# Design review: an antibody Fv against a transposase helix-turn-helix protein

The binder covers an aromatic-rich loop and the neighbouring helices of a transposase helix-turn-helix domain-containing protein from Cyanophyceae. All structures and binding effects described here are computed predictions, not measurements.

Target sequence: MKFWRAKQLTSRKFKRLTGVSRRTFQEMVGLVKAHEKKKKKSGRRPKLIIEDKVLMVIQYWREYRTYYHIGLDFGLSESAVCRIVFKIENILNFVKKV

Starting Fv: VH: EVQLEESGPELVRPGTSVKISCKASGYGFLTYRLGWVKQRPGHGFEWIGDILPLLGLITNNEKFRGKAILTADTSSSTAYMQLSSLTSEDSAVYFCARRIRGFFDLGYWGQGTSVTVSS VL: DIVLTQAAFSNPVTLGASASISCRSSKSLTDSYGFTYLYWYLQKPGQSPQLLIYQGSKRASGAPDRFSGSGSGTDFTLRISRVEAEDVGVYYCAQNFQLPPTFGGGTKLEIK

Predicted complex (target, then binder):
């Protein structure tokens, strides 16, 4: 489920469908966005915004699905999903390690 | 390299509780589910459940709901399983295990913790 | 729960011969996209399990190439093309098509 649909949900439905409170989701997004601000790279506009990438990783964690299945939901190849999941996981492990 | 180091053997009395640990290293602890598997002689393996340390998100096998409590300490990269109301049926070797990337394939295992419940 | 059935013992084999170990599932383990959610593990005496085969037929990193998996739907086979003394142990099939993941009862490899 992409963010443009997820943001239309009530907080109760969001948690039911994602397994994560909207507040926790926004905290994760904020951490990733803050980390990405330290990089000055801009290229072509990415296919997914950071909110979509975080939702993808939550789906990967919760639903026990392969990168292939997740790629079908997001219109991406297995390798693209793998790269996104790996990147987001590395960011979250780095910024959340106190 | 991924390593999972479990706590040592436990000899405990019926009706008590025990808490075993699994210390992880060599990977990003917060974002991989860490699972627990029970092995009894003659009964094979039973999956107990797992925990995602970042969110404290737990999935249980319903058979073990109320028996096993899964927690994680992110500061020490250590997962815990507490077994309560111990009986002889809880005597087993307990493994922690982590998936290889991409799917539900347990490729990394701890050495196992023997729990013996004796009357 | 999905039940996986294995014989407790393999037919005894001589060193260097081929061995086959069967696993039968109570439900099909193949999804609508053709992925098979069947895994093979070896537990050598006194050791933790090691993953040999994933997705029915793909060899895990570090598994010797003499191990191969085959089968589909409900019937699966692990084949060892040239048995070595270090292959002694108990072989388990496992599924994660649906929660909870479940394991077969294990098949002990017997060498003559």
């Amino acid at each position: 489920m992409k963010f443009w649909r997820a943001k239309q949900l009530t907080s109760r439905k969001f948690k039911r469908l994602t397994g994560v409170s909207r507040r926790t989701f926004q905290e994760m997004v904020g951490l990733v966005k803050a980390h990405e601000k330290k990089k000055k790279k801009s290229g072509r506009r990415p296919k997914l915004i950071i909110e979509d990438k975080v939702l993808m990783v939550i789906q990967y964690w919760r639903e026990y699905r392969t990168y292939y299945h997740i790629g079908l939901d997001f219109g991406l190849s297995e390798s693209a999903v793998c790269r996104i999941v790996f990147k987001i996981e590395n960011i979250l492990n780095f910024v959340k390690k106190v | 390299e991924v390593q999972l180091e479990e706590s040592g053997p436990e000899l405990v009395r019926p009706g008590t509780s025990v808490k075993i640990s699994c210390k992880a290293s060599g990977y990003g602890f917060l974002t991989y589910r860490l699972g627990w598997v029970k092995q009894r002689p003659g009964h094979g393996f039973e999956w107990i459940g797992d925990i995602l340390p970042l969110l404290g998100l737990i999935t249980n096998n319903e058979k073990f709901r109320g028996k096993a409590i899964l927690t994680a300490d992110t500061s020490s990269s250590t997962a815990y399983m507490q077994l309560s109301s111990l009986t002889s049926e809880d005597s087993a070797v307990y493994f922690c295990a982590r998936r290889i990337r991409g799917f539900f394939d347990l490729g990394y295992w701890g050495q196992g913790t023997s729990v013996t419940v004796s009357s | 729960d999905i039940v996986l059935t294995q014989a407790a013992f393999s037919n005894p084999v001589t060193l260097g011969a081929s061995a086959s170990i069967s696993c039968r599932s109570s439900k099909s383990l193949t999804d609508s996209y053709g992925f098979t959610y069947l895994y093979w593990y070896l537990q050598k005496p006194g050791q933790s399990p090691q993953l040999l085969i994933y997705q029915g037929s793909k060899r895990a990193s570090g598994a010797p190439d003499r191990f191969s998996g085959s089968g589909s739907g409900t019937d699966f086979t692990l084949r060892i093309s040239r048995v070595e003394a270090e292959d002694v142990g108990v072989y388990y099939c496992a599924q994660n098509f649906q929660l909870p993941p479940t394991f077969g009862g294990g098949t002990k490899l017997e060498i003559k």

Binder residues carry H: for the heavy chain or L: for the light chain, and target residues have no prefix. Numbering is sequential along each chain.

At the start, CDR-H1 and CDR-H2 surround W61 and reach N93 and K96. Both chains contact Y64, CDR-H3 extends to Y60, Y67, F86 and E89, and CDR-L1 covers Y68, H69 and L72. Each variant is made from, and compared with, the working design, meaning the best so far.

## H:104, F to P

With F to P at position H:104, in CDR-H3, computed binding goes up. Proline keeps the packing against Y64 and adds R65. H:R99 gains contact with Y60 and a hydrogen bond to the R65 backbone, while H:R101 settles against Y67. Proline's restricted backbone may organize the loop. This variant becomes the working design.

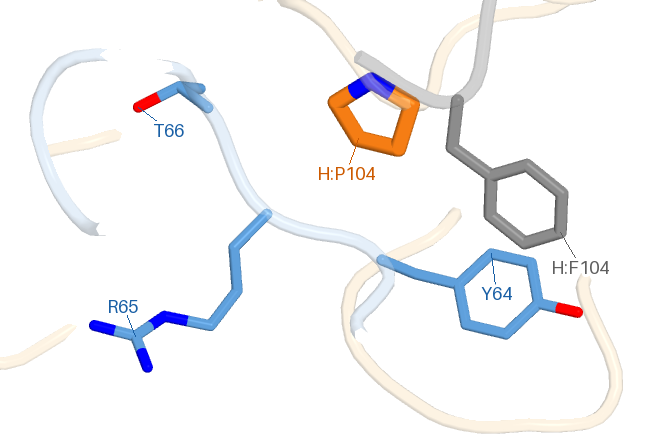
F to P at position H:104 near Y64, R65 and T66, with the old side chain gray, the new one orange and target residues blue. Throughout, dashed lines are the polar contacts of just the one model drawn; the text follows the consensus of the predictions, so the two can differ.

## H:101, R to L

R to L at position H:101 is predicted to weaken binding sharply. Arginine lies against Y67 and F86, whereas leucine only grazes Y60 and Y67. Hydrophobicity alone seems a poor substitute for arginine's reach and flat, charged tip.

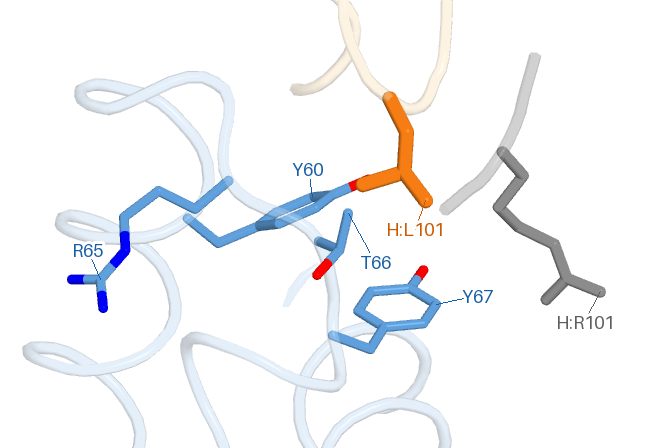
R to L at position H:101 near Y60 and Y67, with the old binder overlaid on the new pose.

## H:102, G to I

G to I at position H:102 scores far below the working design. Glycine's backbone hydrogen-bonds to Y60 and the Y67 backbone. Isoleucine holds no lasting contact, and both H:R99 and H:R101 lose interactions, suggesting that its bulk displaces the loop.

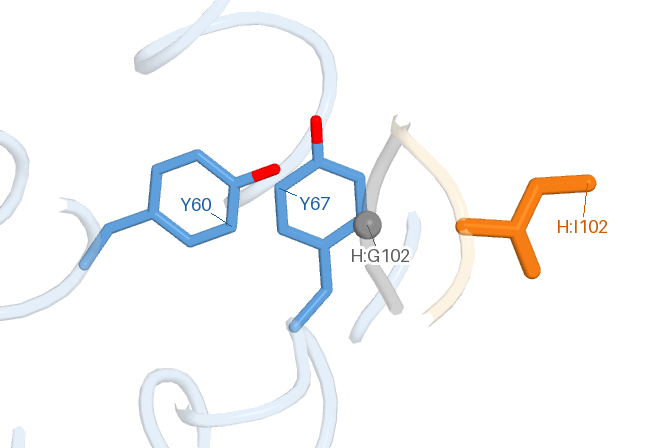
G to I at position H:102, beside Y60 and Y67.

## H:102, G to Y; L:99, L to G

Combining G to Y at position H:102 with L to G at position L:99 is expected to reduce affinity greatly. Tyrosine meets Y67 and C82, but the backbone bonds to Y60 and Y67 pass to H:R101, as though the loop has slipped. In CDR-L3, glycine gives up leucine's contact with Y64. Either edit could contribute.

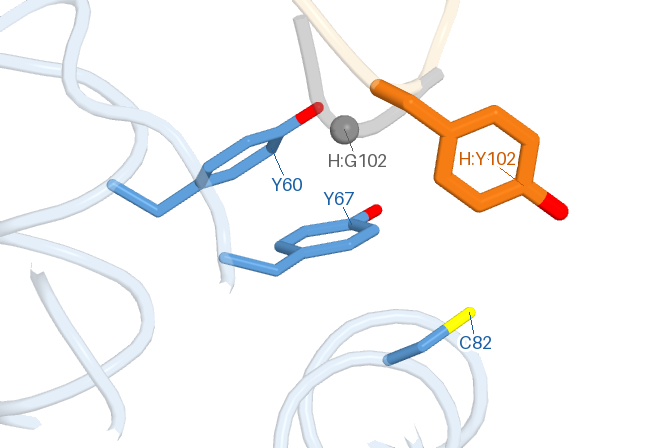
G to Y at position H:102, with Y60, Y67 and C82.

## H:28, G to R; H:57, L to N

Computed binding goes down with G to R at position H:28 and L to N at position H:57. Both positions previously only brush the target; now arginine hydrogen-bonds to N90 and asparagine to the G19 backbone. However, H:F29 and H:L30 lose their backbone bonds to N93, which may outweigh these gains.

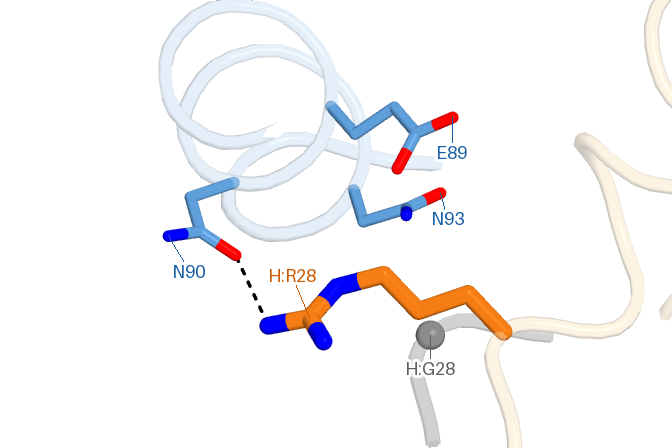
G to R at position H:28, near E89, N90 and N93.

## H:59, T to Y

The variant with T to Y at position H:59 is expected to be a weaker binder. This CDR-H2 threonine hydrogen-bonds to Y64, whereas tyrosine finds no stable partner, perhaps because its hydroxyl sits too far out. H:L55 also loses contact with W61.

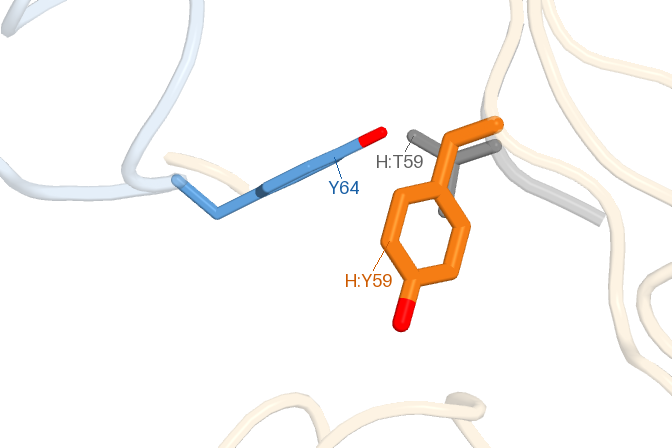
T to Y at position H:59, beside Y64.

## H:31, T to V; H:55, L to S

T to V at position H:31 with L to S at position H:55 leaves computed binding about level. Valine keeps only threonine's packing against W61, and serine trades M28 and W61 for G19. CDR-H1 loses its bonds to N93, but new contacts from H:Y32 to Y60 and E89 may compensate. Neither edit is kept.

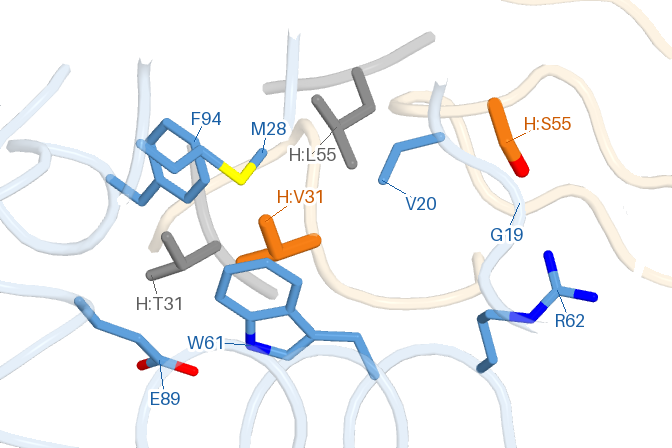
T to V at position H:31 and L to S at position H:55, with G19, M28, W61 and E89.

## H:33, R to P

R to P at position H:33 is predicted to weaken binding. Arginine bonds to the W61 backbone and rests against Y64; proline, unable to donate a hydrogen bond, simply touches W61. The backbone bonds to N93 also disappear, suggesting a wider disturbance of CDR-H1.

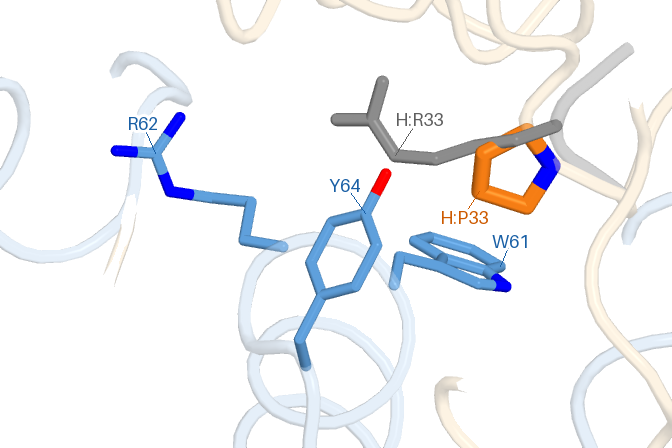
R to P at position H:33, near W61, R62 and Y64.

## H:103, F to Y; L:33, Y to R

With F to Y at position H:103 and Y to R at position L:33, the variant scores about the same as the working design. H:Y103 stays against T66 and adds a hydrogen bond to E78. L:R33 retains L72 but loses H69. The effects may cancel or both be small, and neither edit carries forward.

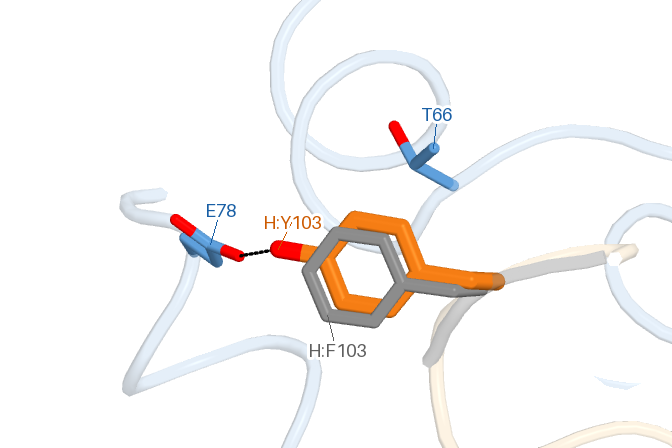
F to Y at position H:103, with T66 and E78.

## H:28, G to L

G to L at position H:28 is expected to reduce affinity. Where glycine only skims N93, leucine lies against E89, N90 and N93, yet H:F29 loses its backbone bond to N93. As in the arginine variant, a side chain here may disturb a loop shape that glycine permits.

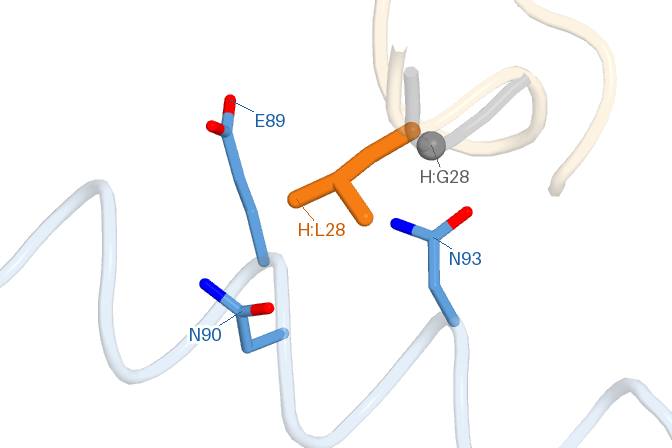
G to L at position H:28, beside E89, N90 and N93.

## L:55, Q to Y

Q to Y at position L:55, in CDR-L2, scores below the working design. Glutamine scarcely reaches T66. Tyrosine packs against it, but H:F103 stops doing so, suggesting that the rings compete for the same surface.

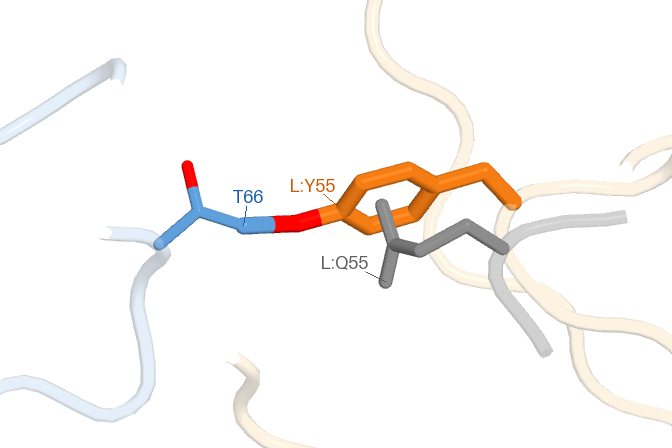
Q to Y at position L:55, near T66.

## H:57, L to M; H:99, R to G

Pairing L to M at position H:57 with R to G at position H:99 sends computed binding down. Methionine, like leucine, stays peripheral near G19. Glycine forfeits arginine's contact with Y60 and its bond to the R65 backbone, and H:R101 leaves Y67. Removing arginine seems the likelier cause, though it is not tested alone.

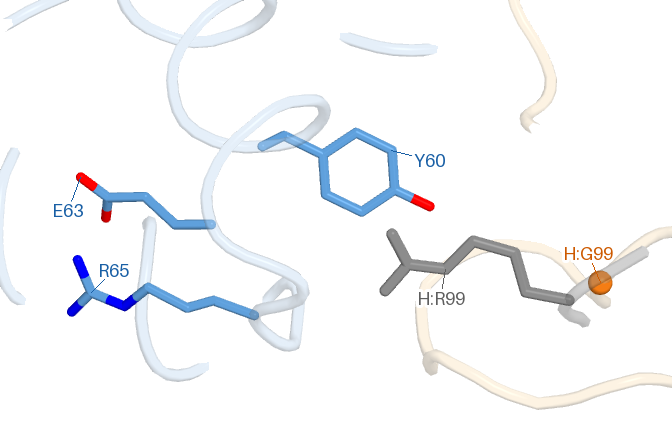
R to G at position H:99, with Y60, E63 and R65.

## H:28, G to S; H:101, R to H

Together, G to S at position H:28 and R to H at position H:101 are expected to give a much weaker binder. Serine bonds to N93, but CDR-H1 loses backbone bonds to N93 and W61. Histidine keeps Y67 and F86 and even hydrogen-bonds to Y67, though it is shorter and usually uncharged. The cost could lie in either loop.

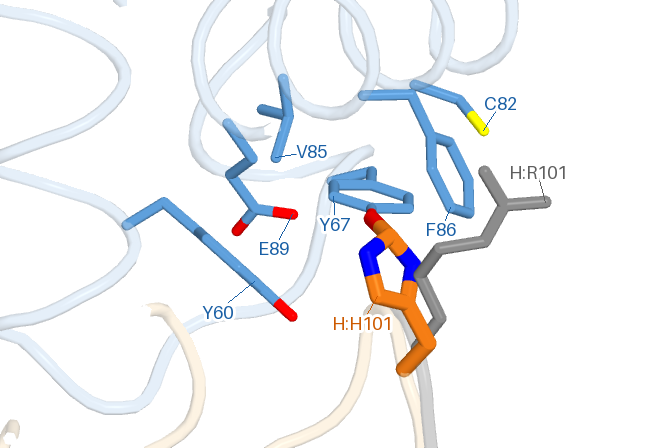
R to H at position H:101, near Y67, F86 and E89.

## H:102, G to K

Computed binding goes down steeply with G to K at position H:102. Lysine touches Y67 but loses glycine's backbone bonds, and H:R99 releases Y60 and R65. Branched, aromatic and flexible replacements all disrupt this network, which points to a lack of room.

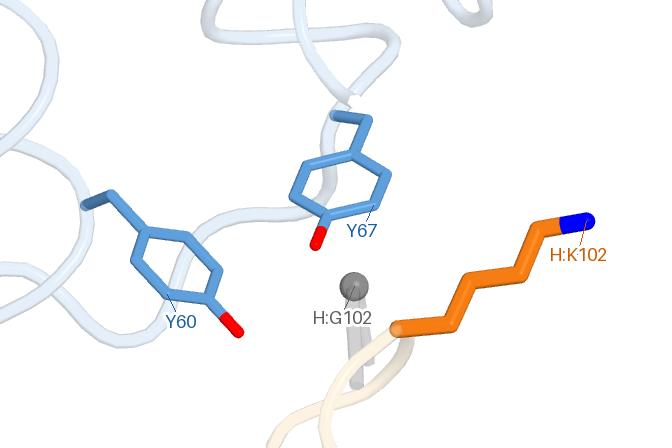
G to K at position H:102, beside Y60 and Y67.

## H:31, T to V; H:99, R to L

T to V at position H:31 plus R to L at position H:99 is predicted to weaken binding greatly. Valine still contacts W61 and E89 but loses the hydrogen bonds to W61 and N93. Leucine abandons Y60 and R65 and only grazes Y64. Valine's tolerance in an earlier pairing implicates H:99, although the H:Y32 gains seen there do not recur.

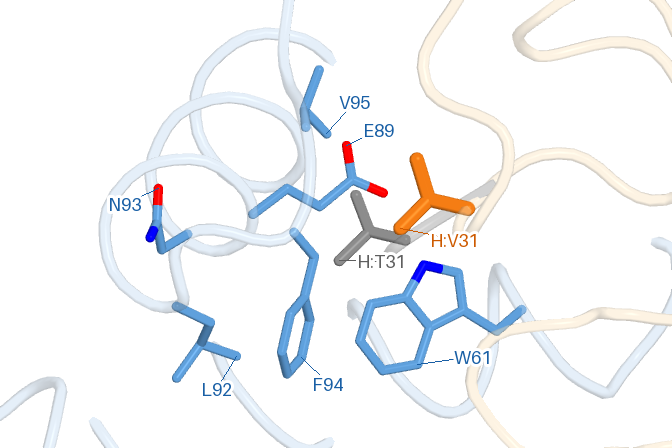
T to V at position H:31, with W61, E89 and N93.

## H:50, D to Q; L:31, D to S

The variant carrying D to Q at position H:50 and D to S at position L:31 scores far below the working design. Glutamine loses aspartate's hold on Y64, and serine bonds to E78 instead of H69. The binder shifts, losing backbone bonds to N93, so one or both aspartates may help set its orientation.

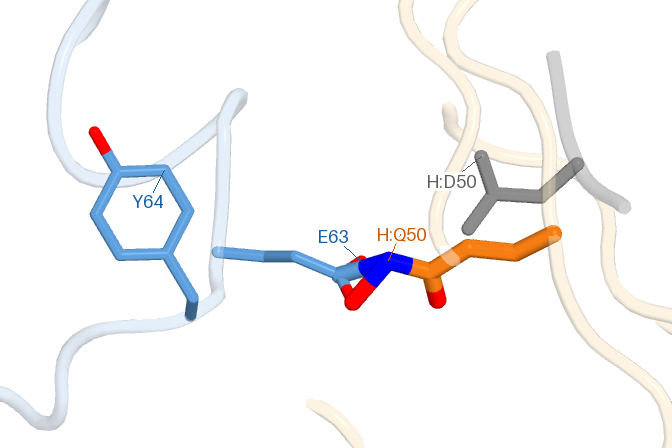
D to Q at position H:50, near E63 and Y64.

## H:29, F to L; H:101, R to K

F to L at position H:29 with R to K at position H:101 is expected to reduce affinity sharply. H:29 loses its backbone bond to N93, while lysine keeps Y67 but not F86. Positive charge alone may be insufficient at H:101, though the effects cannot be separated.

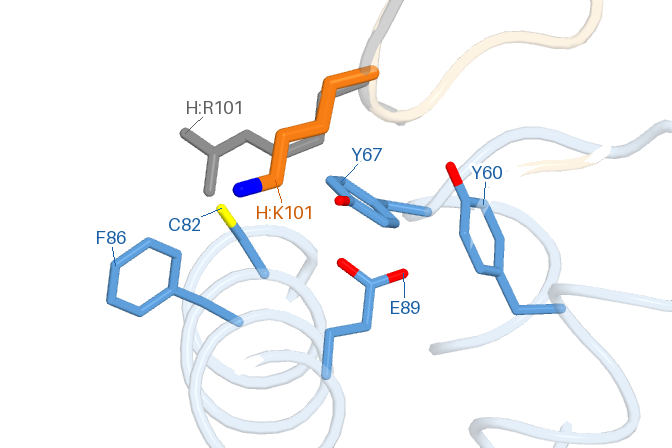
R to K at position H:101, with Y67, F86 and E89.

## H:57, L to M; L:37, Y to F

L to M at position H:57 with Y to F at position L:37 is predicted to strengthen binding. Methionine brushes V20 as well as G19. Phenylalanine replaces tyrosine's hydrogen bond to H69 with packing, which may suit a histidine already flanked by aromatic rings. These modest contact changes do not establish which edit helps. Both are kept.

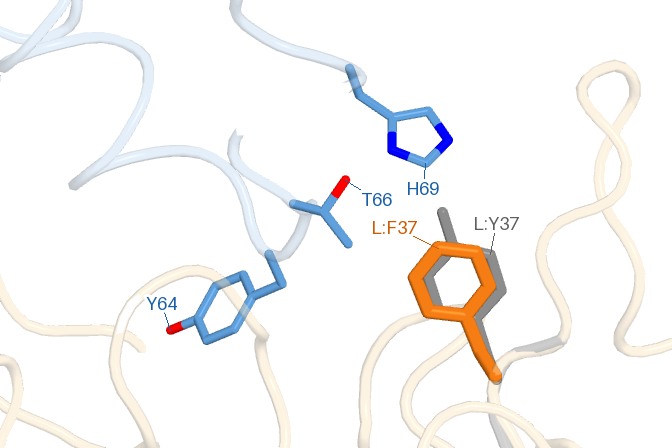
Y to F at position L:37, near Y64, T66 and H69.

## The resulting design

The best design overall combines F to P at position H:104, L to M at position H:57 and Y to F at position L:37. It scores far above the start, and its interface is predicted with confidence.

Final Fv: VH: EVQLEESGPELVRPGTSVKISCKASGYGFLTYRLGWVKQRPGHGFEWIGDILPLLGMITNNEKFRGKAILTADTSSSTAYMQLSSLTSEDSAVYFCARRIRGFPDLGYWGQGTSVTVSS VL: DIVLTQAAFSNPVTLGASASISCRSSKSLTDSYGFTFLYWYLQKPGQSPQLLIYQGSKRASGAPDRFSGSGSGTDFTLRISRVEAEDVGVYYCAQNFQLPPTFGGGTKLEIK

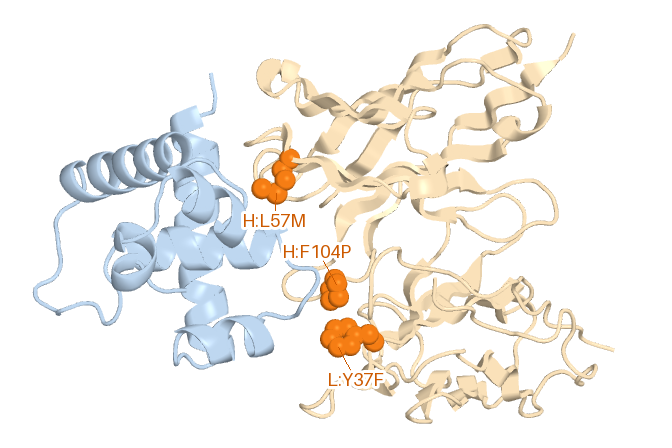
The whole final complex, with the target pale blue, the binder pale orange and side chains that differ from the start as orange spheres.

## What this target wants

The predictions most clearly favor a CDR-H3 fitted closely against Y60 and Y67. That means glycine at H:102 for backbone bonding, and arginine at H:101, which meets Y67 and F86 and forms a salt bridge with E89 in the final design. Proline suits H:104, and paired edits support arginine at H:99.

Elsewhere, the favored designs place leucines H:L52, H:L54 and H:L55 against W61, offer Y64 hydrogen bonds from H:R33 and H:D50, and hold the CDR-H1 backbone against N93, with glycine at H:28. They surround H69 with L:D31 and aromatic rings, including L:F37.

The predictions argue against bulk at H:102, shorter replacements for the interface arginines, and tyrosine at H:59 or L:55. Added contacts at the rim tend to score poorly when they displace existing backbone bonds or a neighbour's packing.